# Design review: a minibinder against a nuclear transport factor 2 family protein

The starting design was a 93-residue minibinder that laid its third helix across a largely helical patch of the target, a nuclear transport factor 2 family protein from Bacteroidota.

Target sequence: MVKFACKTTCGNAPKKRFLLEFNKAFAEVVIDFMINSVSDNFEWVLVGDKSIQGKENFKAALETMKAYPSKEMILMNIITHGREAAVQGQLLLNDGSRYSFADIYTFTNAKGTEISRLVSHVIKLE

Starting design: SKELKALKEVIEAAKELKGLIPKEVYEKLLEIAKEIEKYLKKDDEEGYMEAKFAAFKAITTLRSEVPPSAKEEAERVIAKAKELIKLVEKKMQ

Here is the predicted structure of the unmutated complex.
């Protein structure tokens, strides 16, 4: 079971609530939630590493993540504006690796919660 | 409520899996169903989002932890879970 915490409040902000659940799904590897949350032409950019294009490739990447289970995730900031959002937090894997992340989201439109692009800035901590 | 009735249909469909899948997997699905019920009973936007998340957790479990020999039974449970998700999404509009 992944320990999950959020140090910020979503209030009555549906996009912030969605982003909280999306990151929780990432930590718990709830693939069907994440796949249902992205557009057909979704792009996941891992800055300094690779770019993953399309739902099918995204699903395949998520399947490989099962080999690196998370122990804890802490969300620290969730910021939304129009079609864009940012989520900042930390991830601790079961192998003891710790990461700080700041992710930039682009939604398909300003009203919905369908993600068209995710740009991840991930730094391994000592 | 019709969300709770839909959950009952998911649970009834899931009973077909008993004896066809590992006991641990069946028990995991039952625990997820208890979570969904708890979240639905909150009867607020947060609860409905948590129920939607839990219902997708059940679908992922069914697709990744059920053996090929029980695939047809699992797909029936998935179909009912998708109907539940539709109802929950309407509550959040």
């Amino acid at each position: 079971m992944v320990k999950f915490a959020c140090k910020t409040t979503c209030g009555n902000a549906p996009k912030k609530r969605f982003l909280l659940e999306f990151n929780k799904a990432f930590a718990e590897v709830v693939i069907d939630f994440m796949i249902n949350s992205v557009s057909d032409n979704f792009e996941w950019v891992l800055v300094g590493d690779k770019s993953i294009q399309g739902k099918e490739n995204f699903k395949a990447a998520l399947e490989t993540m099962k080999a690196y289970p998370s122990k804890e995730m802490i969300l620290m900031n969730i910021i939304t504006h129009g079609r864009e959002a940012a989520v900042q937090g930390q991830l601790l894997l079961n192998d003891g690796s710790r990461y700080s992340f700041a992710d930039i989201y682009t939604f398909t439109n300003a009203k919905g919660t369908e993600i068209s692009r995710l740009v991840s800035h991930v730094i391994k901590l000592e | 409520s019709k969300e709770l009735k839909a959950l009952k249909e998911v649970i009834e469909a899931a009973k077909e899996l008993k004896g066809l899948i590992p006991k641990e997997v069946y028990e995991k699905l039952l625990e997820i169903a208890k979570e969904i019920e708890k979240y639905l009973k909150k009867d607020d936007e947060e609860g409905y989002m948590e129920a939607k998340f839990a219902a997708f957790k059940a679908i992922t479990t069914l697709r990744s932890e059920v053996p090929p020999s029980a695939k047809e039974e699992a797909e029936r449970v998935i179909a009912k879970a998708k109907e539940l998700i539709k109802l929950v999404e309407k509550k959040m509009q």

At one end of helix 3, binder E45 formed a salt bridge with target R17, and binder M49 rested against target F18 and E21. In the middle, binder F53 lay among target K24, A25, V30 and F33, while binder F56 covered target D32, F33 and N36. Binder K57 leaned on the target's loop residue V30. At the far end, binder I59, T60 and R63 gathered around target D32.

All structures and effects reported here were computed, not measured. Each variant was made from, and compared with, the best design up to that point, called the parent sequence.

## 1. Positions 53 and 60

For F to M at position 53 with T to R at position 60, the call was that predicted binding went sharply down. The variant could not be placed reliably on the target. Methionine removed the ring beside target F33, and arginine replaced a small hydrogen-bonding partner of target D32 with a much longer one. Either could have been responsible.

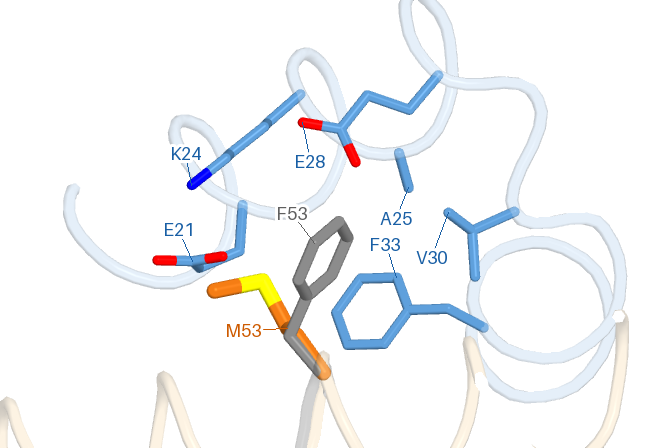
F to M at position 53, overlaid on the parent's pose, with the old side chain gray, the new one orange, and target E21, K24, A25, E28, V30 and F33 blue. Each close-up shows one of several predicted models, with close polar atoms joined by dashes; the text goes by what most predictions agree on, which may be fewer bonds.

## 2. Positions 46 and 53

With E to D at position 46 and F to I at position 53 in place, the binder was predicted to underperform the parent sequence. No dependable binding geometry emerged. Binder E46 had only grazed target R17, so exchanging the well-embedded flat ring for a branched side chain seemed the likelier cause, though the two were not separated.

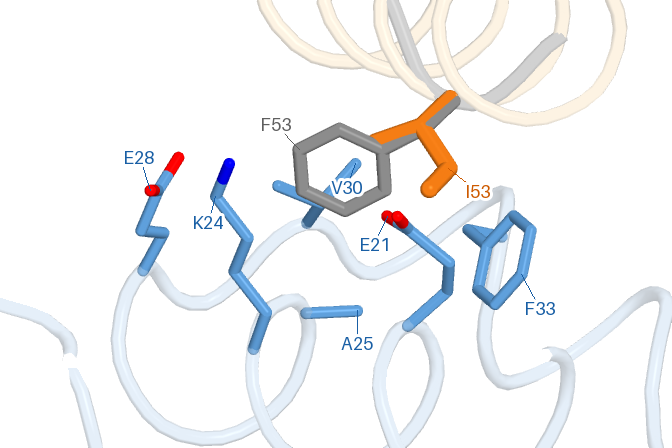
F to I at position 53, overlaid on the parent's pose, near target E21, K24, A25, E28, V30 and F33.

## 3. Positions 53 and 60

For F to D at position 53 with T to V at position 60, the direction of modelled binding was steeply downward. The binder's placement became uncertain. Aspartate would have brought a negative charge to a partly hydrophobic patch flanked by target E21 and E28, and valine lacked the hydroxyl that threonine could offer target D32.

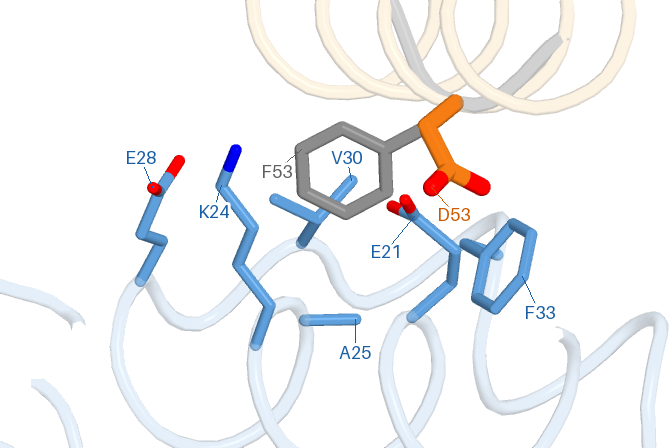
F to D at position 53, overlaid on the parent's pose, with target E21, K24, A25, E28, V30 and F33.

## 4. Positions 50 and 53

With E to L at position 50 and F to K at position 53, the binder was expected to bind about as tightly as before. Lysine kept contact with target A25 and F33, and added a salt bridge to target E21 and a hydrogen bond to its backbone. Leucine settled against the same glutamate, which binder E50 had scarcely reached. These gains may have offset the lost ring. Neither mutation was kept.

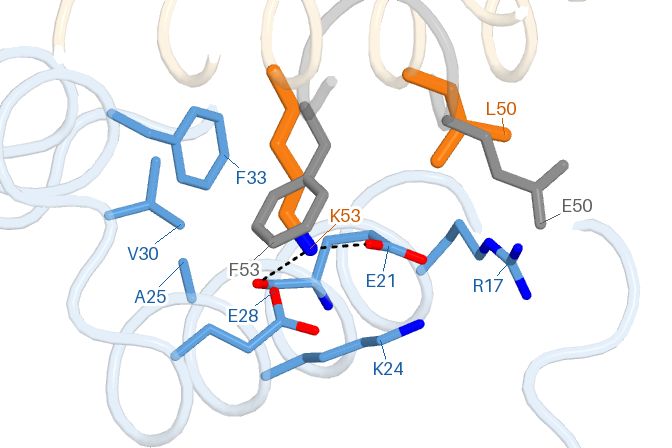
F to K at position 53 and E to L at position 50, with target R17, E21, K24, A25, E28, V30 and F33.

## 5. Position 56

There was reason to expect that F to V at position 56 made binding much weaker. Phenylalanine had spanned target D32, F33 and N36, and without it the prediction gave no trustworthy arrangement. Valine was probably too short to cover that surface.

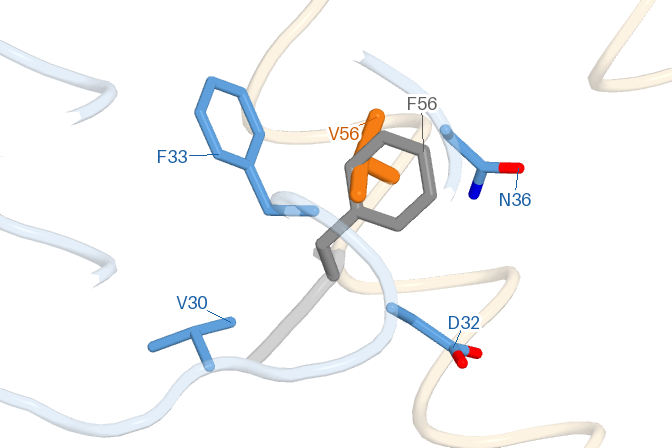
F to V at position 56, beside target V30, D32, F33 and N36.

## 6. Position 53

Swapped into the parent sequence, F to W at position 53 severely impaired predicted binding. The complex could not be modelled with confidence. Aromatic character alone was evidently insufficient, and the larger indole may not have fitted between target K24, A25, V30 and F33.

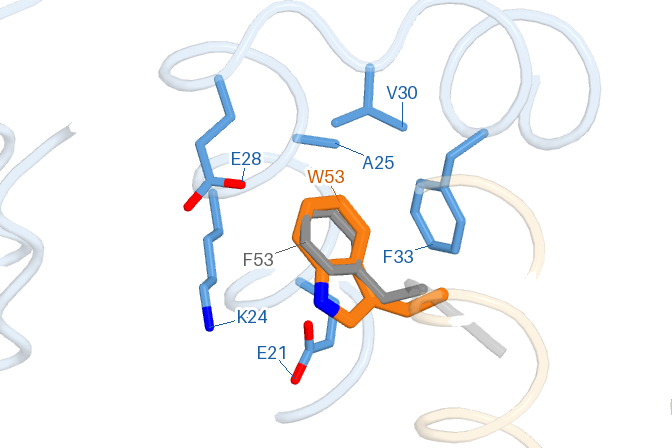
F to W at position 53, among target E21, K24, A25, E28, V30 and F33.

## 7. Positions 53 and 63

For F to Y at position 53 with R to K at position 63, the call was that predicted binding went up. Tyrosine preserved the old ring's contacts, reached target E21, and hydrogen-bonded to target E28 and the backbone of A25. Lysine maintained the salt bridge to target D32, although binder T60 lost its hydrogen bonds there. The new hydroxyl was the plausible source of the gain, but it was not tested alone. Both mutations were carried forward.

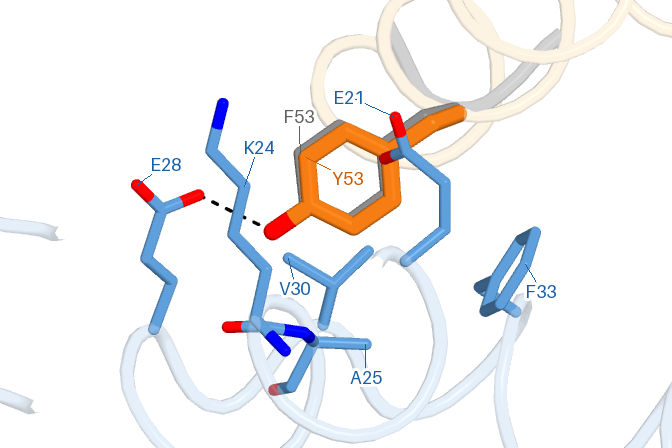
F to Y at position 53, among target E21, K24, A25, E28, V30 and F33.

## 8. Position 53

With Y to E at position 53 in place, the binder was predicted to fall far short of the parent sequence. Its position on the target was no longer well defined. As with aspartate earlier, the change removed the ring and probably put an acid uncomfortably near target E21 and E28.

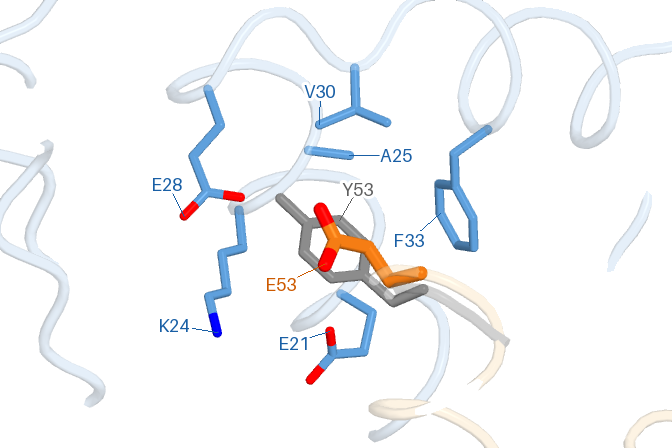
Y to E at position 53, with target E21, K24, A25, E28, V30 and F33.

## 9. Position 64

For S to D at position 64, the direction of computed binding was upward. Serine, near the end of helix 3, had hardly met target K66, whereas aspartate formed a salt bridge with it. That charge pair likely extended the interface at its edge, and the mutation joined the parent sequence.

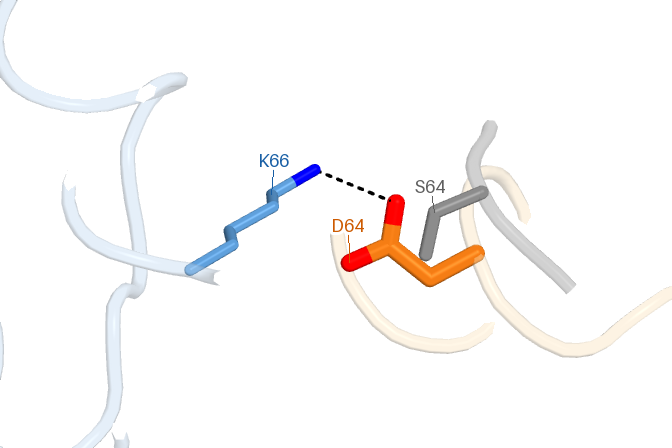
S to D at position 64, with target K66.

## 10. Positions 63 and 66

With K to R at position 63 and V to A at position 66, the binder was expected to bind more tightly. The restored arginine paired with target D32 as lysine had, and binder T60 regained its hydrogen bonds to that residue. Binder position 66, in a loop, made no lasting target contact in either form. The contacts pointed toward arginine, though an indirect effect of alanine remained possible. Both were kept.

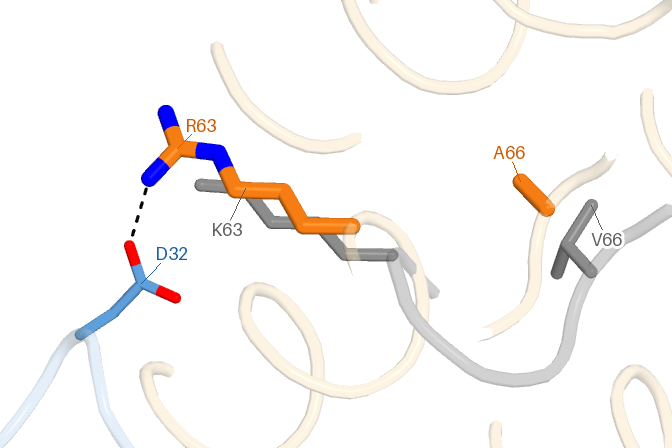
K to R at position 63 and V to A at position 66, with target D32.

## 11. Position 52

There was reason to expect that K to R at position 52 made binding much stronger. On helix 3, lysine had brushed target N36, and arginine only skimmed target F33 and N36. These marginal contacts did not explain so large an effect. The mutation was carried forward.

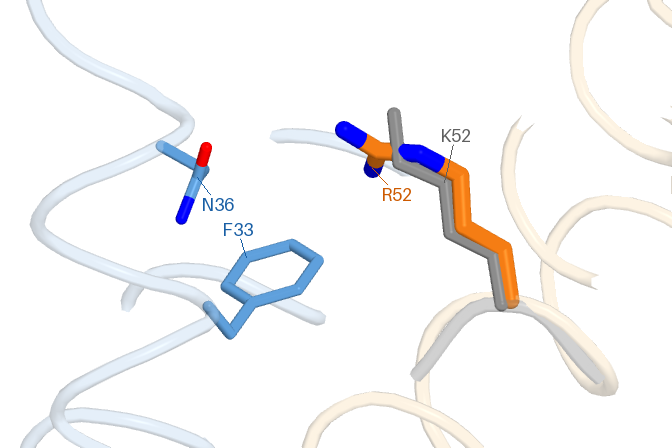
K to R at position 52, near target F33 and N36.

## 12. Position 60

Introduced into the parent sequence, T to V at position 60 greatly impaired modelled binding. Threonine had hydrogen-bonded to the target's D32 side chain and to the backbone of I31 and D32. Valine, similar in shape, still touched target V30 and D32 but could not supply those bonds, which suggested that the hydroxyl was what mattered. Binder K57 also lost its salt bridge to target E28, and binder R63 its packing against target D32.

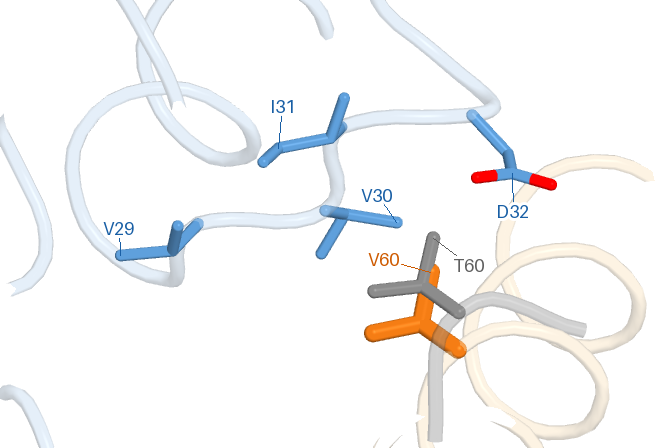
T to V at position 60, beside target V29, V30, I31 and D32.

## 13. Positions 46 and 56

For E to R at position 46 with F to Y at position 56, the call was that predicted binding stayed flat. Binder E46 had by now formed a salt bridge with target R17, and arginine kept contact while placing like charges together. Tyrosine covered target D32, F33 and N36 just as phenylalanine had. Either both changes were tolerated or their effects cancelled, and neither was adopted.

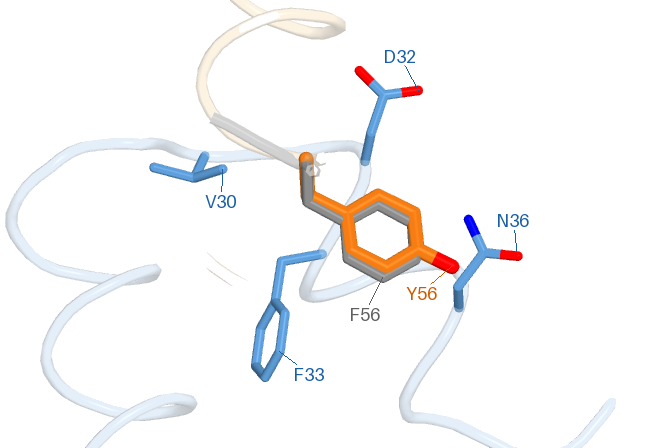
F to Y at position 56, beside target V30, D32, F33 and N36.

## 14. Positions 46 and 56

With E to L at position 46 and F to V at position 56 in place, the binder underperformed the parent sequence in the prediction. Leucine gave up the salt bridge but spread across target N12, A13, P14 and R17. Valine no longer reached target N36, binder I59 lost touch with target D32, and binder T60 lost its bonds to the target backbone. Given variant 5, valine was the likelier liability.

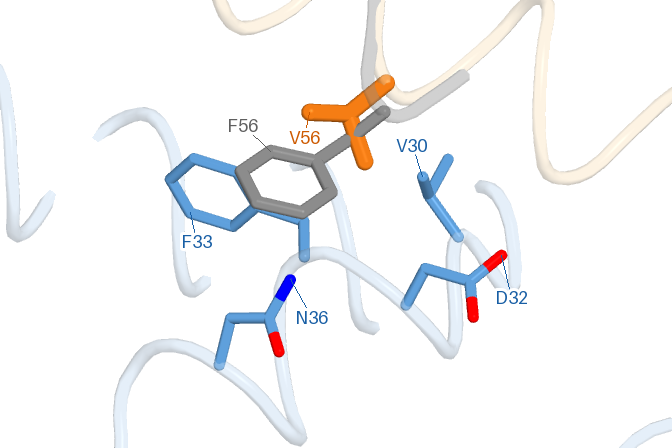
F to V at position 56, with target V30, D32, F33 and N36.

## 15. Positions 57 and 59

For K to R at position 57 with I to L at position 59, predicted binding moved downward. Arginine stayed against target V30 but lacked lysine's salt bridge to target E28, while leucine kept the contact with target D32. Binder R63 shifted its packing from target D32 to I31 and approached the like-charged target K59. A new hydrogen bond from the backbone of binder T60 to target D32 apparently did not compensate.

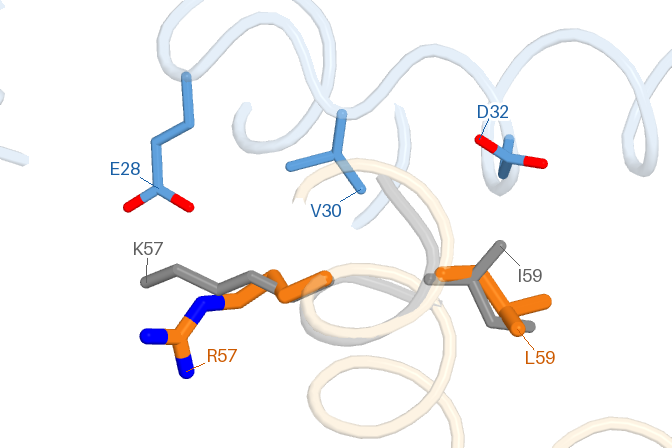
K to R at position 57 and I to L at position 59, with target E28, V30 and D32.

## 16. Positions 46 and 56

With E to D at position 46 and F to V at position 56, the binder was expected to bind far less tightly. Aspartate retained the salt bridge to target R17 without the accompanying packing, and valine again missed target N36. Binder E45 and M49 withdrew from target P14, and M49 also from target F18, although binder R52 gained a salt bridge to target E21. The drop exceeded that of variant 14, suggesting that, alongside V56, packing at position 46 was worth more than charge.

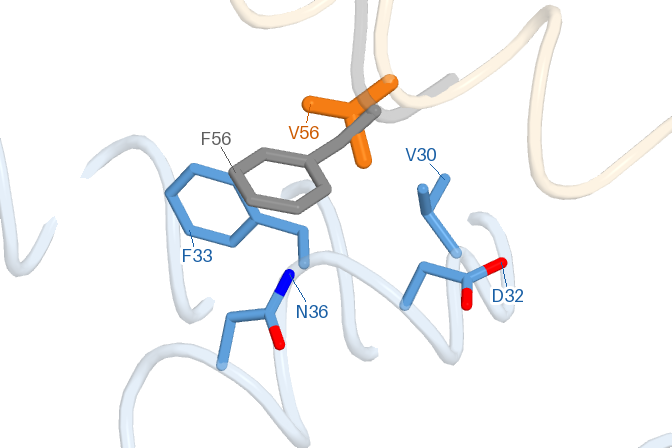
F to V at position 56, near target V30, D32, F33 and N36.

## 17. Positions 50 and 52

There was reason to expect that E to S at position 50 with R to K at position 52 made binding much weaker. Serine reduced a salt bridge with target R17 to a hydrogen bond, and lysine retained only a faint contact with target N36. Undoing variant 11 could have accounted for much of the loss, so the cost of serine remained unclear.

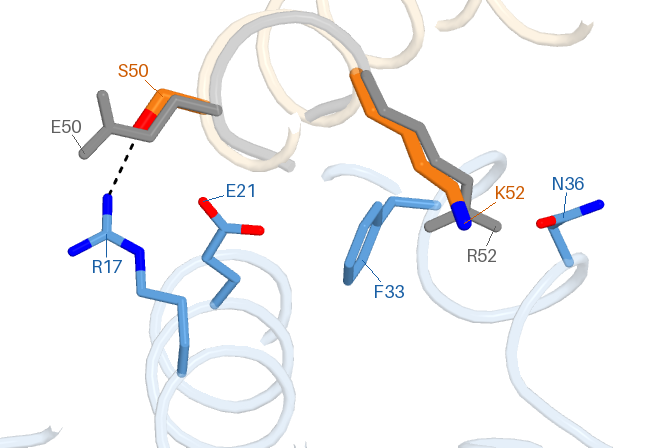
E to S at position 50 and R to K at position 52, with target R17, E21, F33 and N36.

## 18. Position 46

Swapped into the parent sequence, E to N at position 46 did not appreciably alter predicted binding. Asparagine still lay against target R17, with a hydrogen bond in place of the salt bridge. In line with variant 13, a negative charge seemed dispensable here. The parent sequence kept E46.

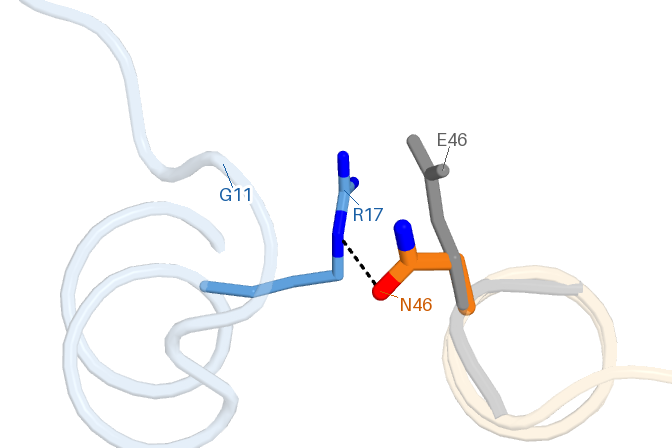
E to N at position 46, with target G11 and R17.

## 19. Position 57

For K to I at position 57, the call was that computed binding went steeply down. Isoleucine preserved contact with target V30 but could not pair with target E28. Farther along the helix, binder E45 and M49 lost contact with target P14, and M49 with target F18. The lysine's salt bridge may therefore have helped seat the whole helix, and the parent sequence stayed unchanged.

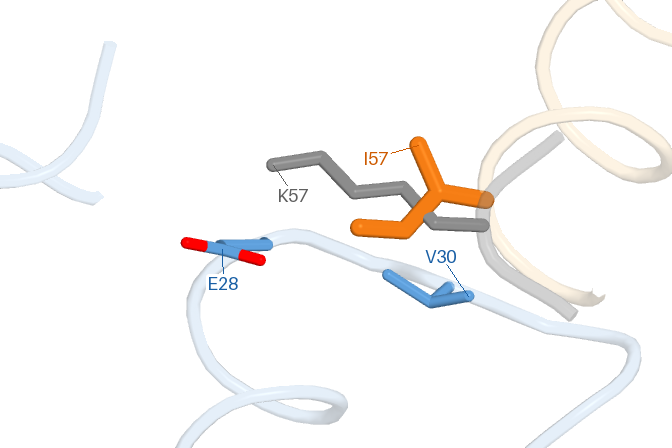
K to I at position 57, with target E28 and V30.

## The final design and what the target wants

The best design was variant 11. It carried K to R at position 52, F to Y at position 53, S to D at position 64 and V to A at position 66, with position 63 back at its original arginine. Its interface was modelled with confidence, and its predicted binding was far better than that of the starting design.

Final sequence: SKELKALKEVIEAAKELKGLIPKEVYEKLLEIAKEIEKYLKKDDEEGYMEARYAAFKAITTLRDEAPPSAKEEAERVIAKAKELIKLVEKKMQ

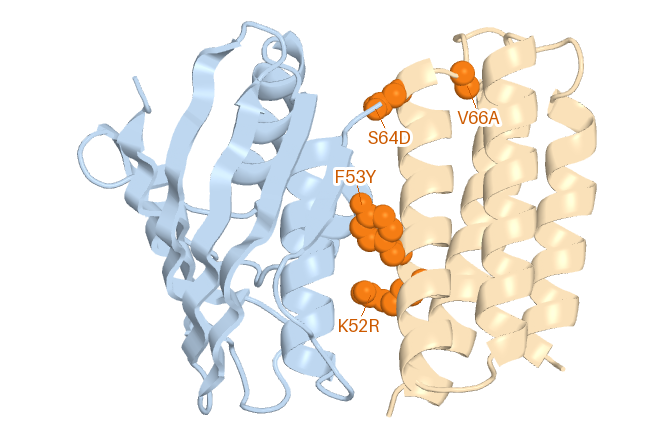
The final complex, with the target pale blue, the binder pale orange, and side chains that differ from the start as orange spheres.

The predictions favored a binder helix with an aromatic center. Position 53 did best with tyrosine, whose ring lay against target A25 and F33 while its hydroxyl found polar partners. Lysine was a passable substitute for phenylalanine there when paired with L50. Position 56 suited phenylalanine over target D32, F33 and N36, with tyrosine apparently tolerated.

Around that center, the predictions favored specific polar partners: threonine at 60 for target D32 and the adjoining backbone, lysine at 57 for target E28, aspartate at 64 for target K66, and probably arginine at 63 for target D32. Arginine at 52 was strongly preferred to lysine, for reasons the contacts left open. Binder M49 and E50 met the target's P14 to F18 stretch, but neither was mutated alone, and position 46 appeared comparatively permissive.

The changes to avoid, on these predictions, were acids or tryptophan at 53, valine at 56, loss of the hydroxyl at 60 and loss of the salt bridge at 57. Methionine and isoleucine at 53 also fared poorly, though only tested beside other mutations. Chemical similarity was an unreliable guide, since exchanges as modest as threonine to valine or lysine to arginine produced large shifts in predicted binding.